Biochemist: The target is an NlpC/P60 domain-containing protein from Pseudomonadota.

Target sequence: MSEETERALIVSEARRWIGTPYHQCADVLGAGVDCGMLLVRVFVDTGLCVPFDPRPYASDWHLHRSEERYLGFVFDRCREVDVPGPGDIVVFKYGRCYAHGGIITKTDPLTFVHAYSLARAVIEERLGQNAQLDQAKRSRRFFSYWASEDKETS

Starting minibinder: QTAREAVDSGEYSPAQLYEVLGEVVKKKMGAKAPKRPYPTRGELRRALKEMSDEEIEEILREVKARQ

The predicted pose of the binder on its target:
Amino acid sequence: MSEETERALIVSEARRWIGTPYHQCADVLGAGVDCGMLLVRVFVDTGLCVPFDPRPYASDWHLHRSEERYLGFVFDRCREVDVPGPGDIVVFKYGRCYAHGGIITKTDPLTFVHAYSLARAVIEERLGQNAQLDQAKRSRRFFSYWASEDKETS
Amino acid sequence: QTAREAVDSGEYSPAQLYEVLGEVVKKKMGAKAPKRPYPTRGELRRALKEMSDEEIEEILREVKARQ
Repeated sequence: MSEETERALIVSEARRWIGTPYHQCADVLGAGVDCGMLLVRVFVDTGLCVPFDPRPYASDWHLHRSEERYLGFVFDRCREVDVPGPGDIVVFKYGRCYAHGGIITKTDPLTFVHAYSLARAVIEERLGQNAQLDQAKRSRRFFSYWASEDKETS
Repeated sequence: QTAREAVDSGEYSPAQLYEVLGEVVKKKMGAKAPKRPYPTRGELRRALKEMSDEEIEEILREVKARQ
């Protein structure tokens, strides 16, 4: 299966989650999901990634350097890229210690799907049109499951 | 049916195939293996293209043995 086809599967699966209520530590389509489990469910359920479960998250992940542990599974399995494509992951630094993430669904304009607690649901929106996330825009990073090399070679 | 055709047939789960492939790639690299715990899909595809049909057959046997 080509990379283009795999990216399309990820985008299609991510969009199925739109409207799923936000619930911390949940992973059930239509019933509840958090930002981390959305990423896990989409990549595992499409058959692209071997099943794994990062839960339970450390109870104090937001008080320590738990950001590495919460989205560590992204950093362990993906490589950072400068220019994202469909199916790539965007990560935001939420304050000094938090991370938030979503799945890029198209690139012109840059658009992503994420489980967003303030919206109380999985939504799709344009990057740069969310005032809360835009405060952290200089901390925004992109990761790709298909990248063969780190971004320093781009 | 060749080993490469079997990879494309849908008979093997892509996740299981790439898990076994990742283990083989790590063994071949030995001490020079990347420090990151999991190779990407792109790294594994490149490795698969460089493998012989015999190597792919061995991988498919291991995938089948785990099912």

Structural biologist: All structures and outcomes here come from computation, not experiment.

Biochemist: Do Q16I and R46P leave the binder's affinity intact?

Structural biologist: Predicted affinity actually rises, making this the parent for further mutations. Ile16 grazes the target's Val50, while position 46 makes no lasting contact. New hydrogen bonds from binder Asp8 and Arg36 to the target backbone may help, but neither mutation can be credited alone.

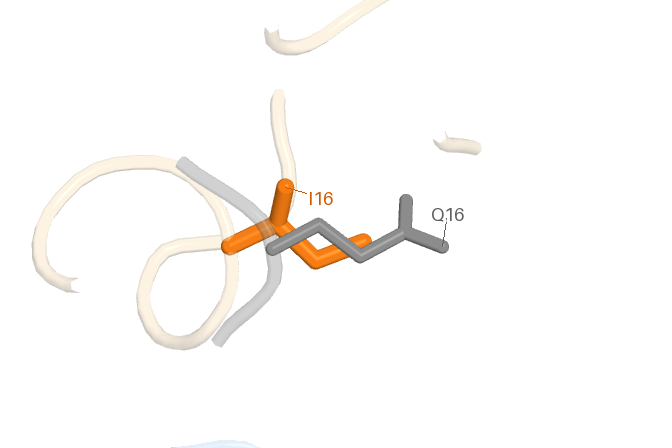
Q16I, with the old side chain gray and the new orange; target residues, otherwise blue, are too distant to appear. Dashes in these pictures mark polar contacts in a single prediction; only those that persist from model to model count as bonds in the text.

Biochemist: Would P14A, K28R and I56L help or hurt the interaction?

Structural biologist: Neither, by prediction, so the parent stays. Binder residue 14 still brushes the target's Glu6 and Gly47, though no longer Met1, and the other two lie outside the interface.

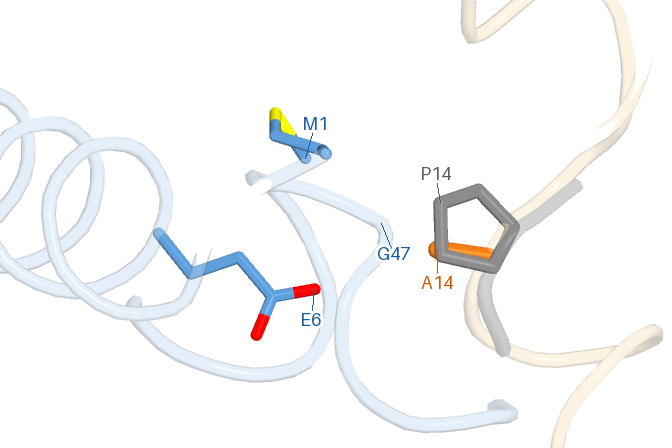
P14A beside target Met1, Glu6 and Gly47.

Biochemist: Would A6R, Y12Q, Y18F and D53E make a stronger or weaker candidate?

Structural biologist: Stronger in the model, and it becomes the parent. Of the four, only Phe18, in helix 2, reaches the target, lightly touching Glu6. That hardly explains the gain.

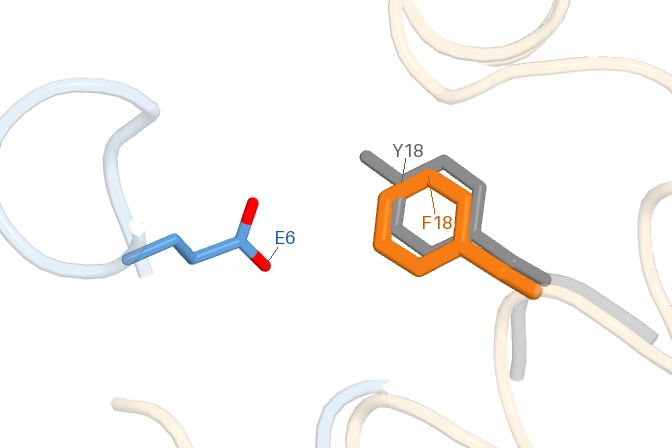
Y18F beside target Glu6.

Biochemist: Does affinity survive D8L, A15Q and Y38Q?

Structural biologist: No, predicted affinity drops sharply, with no reliable bound arrangement. In the parent, which stays, Ala15 nestles against target Leu48, Cys49 and Val50, while loop residue Tyr38 lies against target Asp76 and Arg77. Glutamine may crowd the first site or poorly replace the ring at the second.

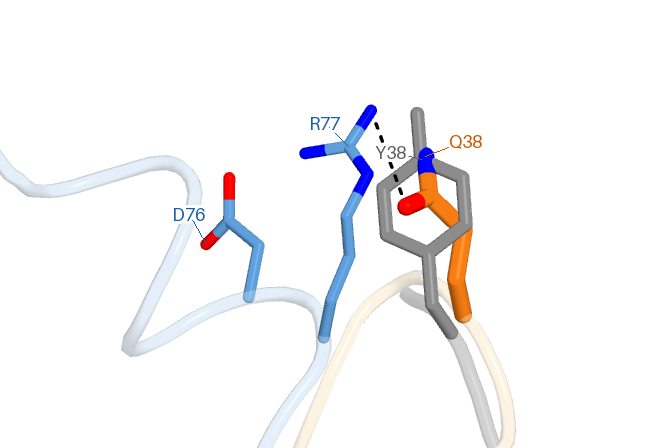
Y38Q with target Asp76 and Arg77.

Biochemist: Do R6L, P14A and P46R help or hurt?

Structural biologist: They hurt badly in the prediction, leaving the binder's placement uncertain, and are dropped. Only Pro14 touches the target beforehand, at Met1, and P14A is tolerated in an earlier step, so the contacts don't explain this.

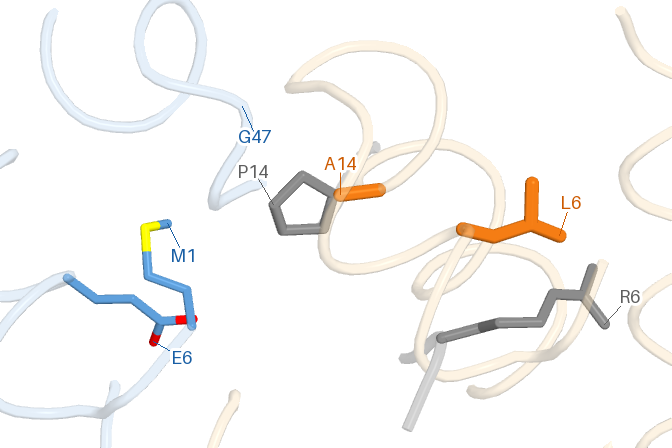
P14A and R6L with target Met1, Glu6 and Gly47.

Biochemist: Is the E43G variant stronger or weaker?

Structural biologist: Much weaker, as modelled, with no convincing complex, so the parent stands. Its Glu43, in helix 3, forms a salt bridge with target Arg79 and contacts Ser148 and Glu149. Glycine removes that side chain, but its flexibility may also loosen the helix.

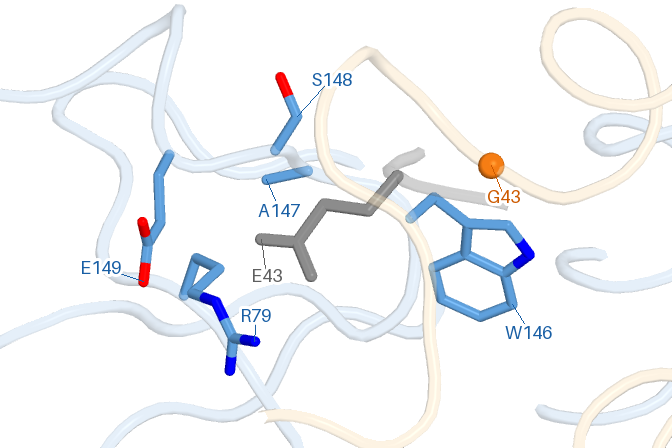
E43G overlaid on the parent's pose, with target Arg79, Ser148 and Glu149.

Biochemist: Do S13L, I16Y, R41M and R45P make a better or worse binder?

Structural biologist: A far worse one, by prediction, with no dependable docking, so it is discarded. The parent's Arg41 and Arg45 both pair with target Glu6 and hydrogen-bond to the target backbone. Losing those charges is a plausible cause, and proline could also distort helix 3.

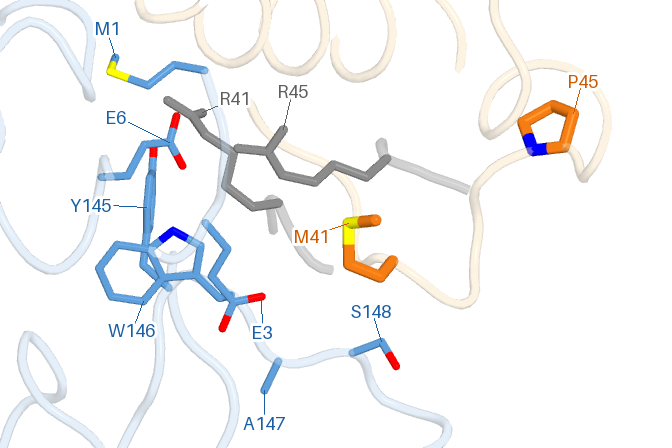
R41M and R45P overlaid on the parent's pose, with target Met1, Glu6, Tyr145 and Trp146.

Biochemist: Does A31P leave affinity intact?

Structural biologist: Yes, computed affinity is about the same, and the parent is unchanged. Neither alanine nor proline at this loop position engages the target.

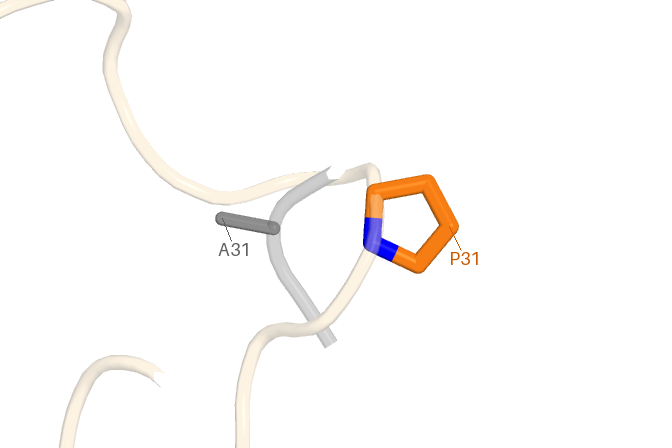
A31P, with no target residue near enough to draw.

Biochemist: Would E43V help or hurt?

Structural biologist: It is predicted to help, and is carried forward. Val43 gives up the salt bridge to target Arg79 and only skims Ala147 and Ser148, so that bridge appears dispensable. Valine may relieve repulsion from target Glu149 while keeping the helix firmer than glycine does.

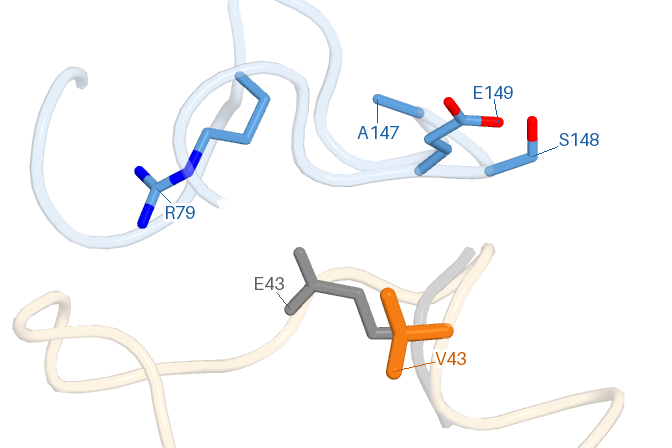
E43V with target Arg79, Ala147, Ser148 and Glu149.

Biochemist: Would Q1R give a stronger or weaker candidate?

Structural biologist: Neither; it is modelled as equivalent, so the parent remains. The binder's first residue has no stable target contact either way.

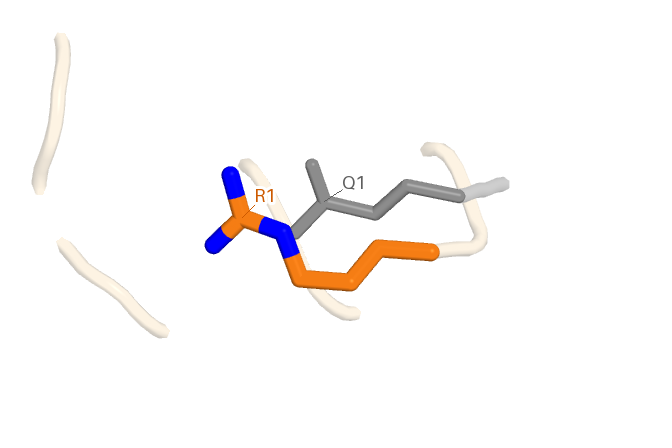
Q1R, with no target residue close enough to show.

Biochemist: Is the binder better or worse with A15S, P34G and R36K?

Structural biologist: Worse, by prediction, so they are left behind. Ser15 keeps alanine's contacts, and Lys36 gains bonds to target Phe75 and Asp150, while Gly34 loses only a glancing touch on Asp150. The contacts don't explain the decline, though glycine might slacken the loop.

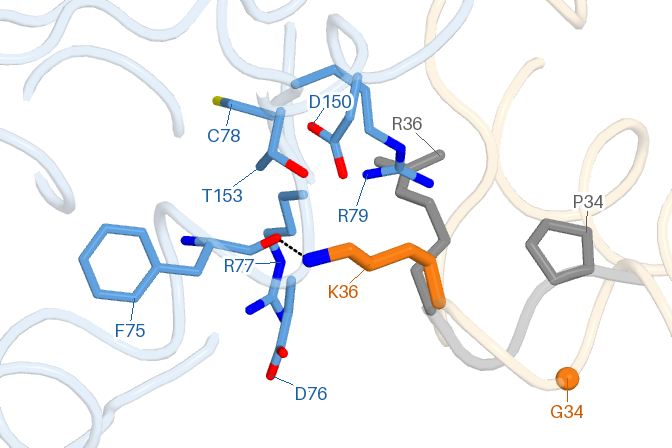
R36K and P34G with target Phe75, Arg79 and Asp150.

Biochemist: Do P37K and G42A preserve affinity?

Structural biologist: No, expected affinity falls steeply, and the parent stays. Lys37 loses proline's packing against target Asp76. Ala42 meets target Ser148 but lacks glycine's backbone hydrogen bond to Trp146, and binder Arg41 loses its own to target Tyr145. The added methyl may push the backbones apart, although this step doesn't isolate it.

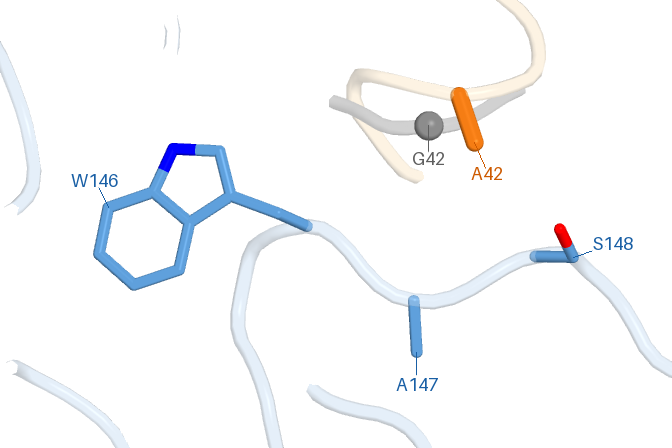
G42A with target Trp146, Ala147 and Ser148.

Biochemist: Would R41F with G42A help or hurt?

Structural biologist: Hurt greatly, the model suggests, so neither is kept. Phe41 still lies against target Tyr145 and Trp146 but cannot reproduce arginine's salt bridge to Glu6 or hydrogen bond to Leu48. Ala42 again lacks the backbone bond to target Trp146, so either mutation could be responsible.

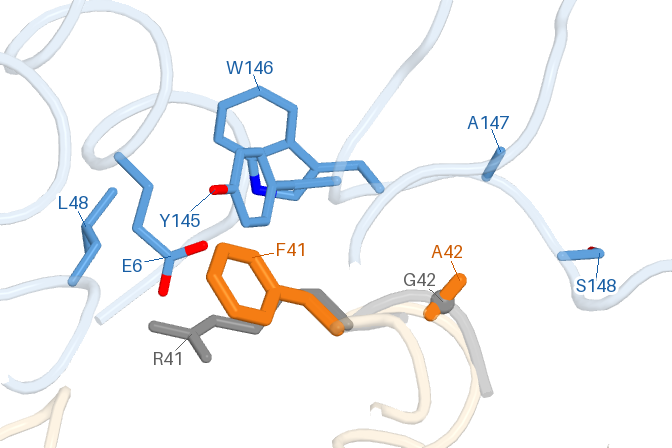
R41F and G42A with target Glu6, Leu48, Tyr145 and Trp146.

Biochemist: Is a variant with F18Y, P37K, T40D and V43T stronger or weaker?

Structural biologist: Far weaker, as computed, and the parent holds. Asp40 gains a salt bridge to target Arg79 but loses threonine's hydrogen bond to Ala147 and packing against Cys78. Lys37 again misses target Asp76, while binder positions 18 and 43 remain marginal. Close fit along this loop may matter more than added charge.

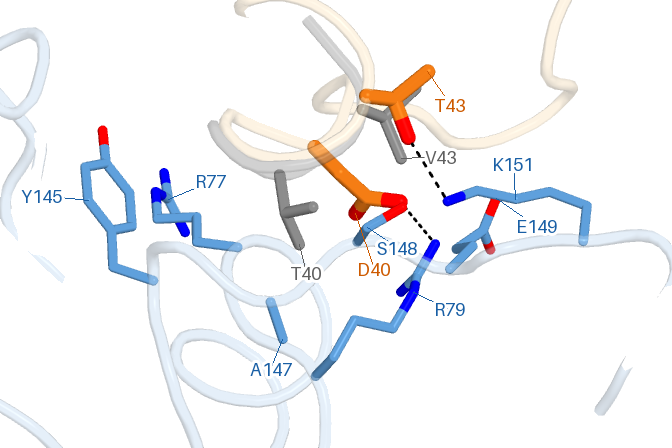
T40D and V43T with target Arg79, Ala147, Ser148 and Glu149.

Biochemist: Do P14A, P39L and I56L make the binder better or worse?

Structural biologist: Better, by prediction, and this becomes the parent. Ala14 keeps a faint contact with target Gly47, Leu39 newly brushes target Glu149, and Leu56 stays off the interface. Binder Arg41 also gains packing against target Glu6. The earlier neutral step containing P14A and I56L hints at P39L, but doesn't isolate it.

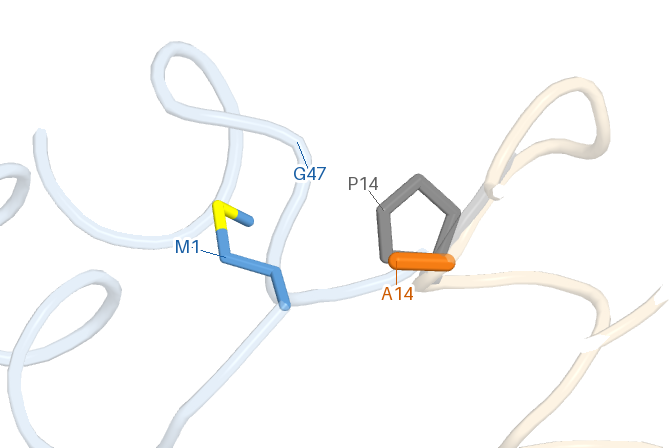
P14A with target Met1 and Gly47.

Biochemist: Is affinity intact after A15G, E19K and R41H?

Structural biologist: No, predicted affinity drops, so the parent is retained. Gly15 loses packing against target Cys49 and Val50, while Lys19 still rests on Val50. His41 trades the salt bridge with target Glu6 for a hydrogen bond and no longer reaches Leu48. The shorter side chains at 15 and 41 may both contribute.

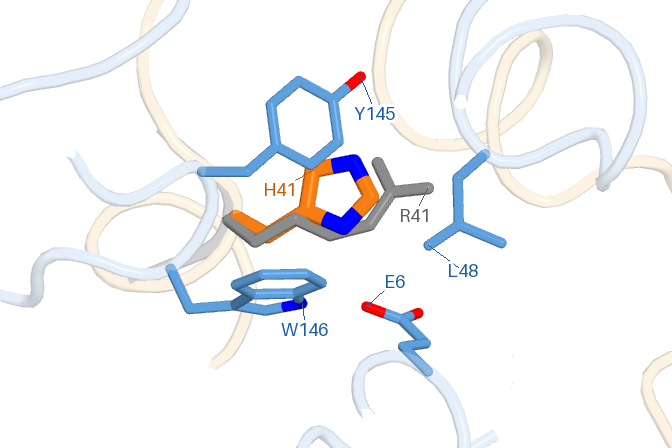
R41H with target Glu6, Leu48, Tyr145 and Trp146.

Biochemist: Which design comes out best?

Structural biologist: The current parent, predicted to bind far better than the start. It carries A6R, Y12Q, P14A, Q16I, Y18F, P39L, E43V, R46P, D53E and I56L.

Its sequence: QTARERVDSGEQSAAILFEVLGEVVKKKMGAKAPKRPYLTRGVLRPALKEMSEEELEEILREVKARQ

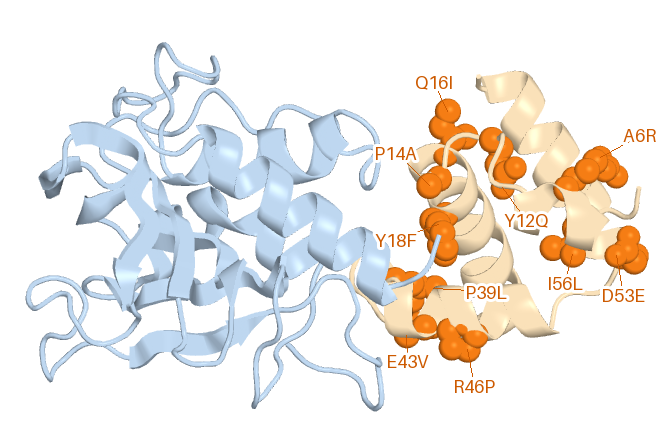
The final complex, with the target pale blue, the binder pale orange and side chains differing from the start as orange spheres.

Biochemist: What does this target want from a binder?

Structural biologist: The predictions favor long, positive side chains at binder positions 41 and 45, where arginines pair with target Glu6, and glycine at 42, whose backbone meets target Trp146. In the binder's loop, they favor the rings of Pro37 and Tyr38 against target Asp76 and Arg77, and the small, polar Thr40 by target Ala147. The binder's compact Ala15 suits the patch around target Val50. Most of these preferences are inferred from combined mutations.

Binder position 43 has direct comparisons: valine beats glutamate, and glycine fares far worse. The predictions also argue against replacing the binder's Arg41, enlarging its Gly42, or adding charge at 37 or 40 at the expense of fit.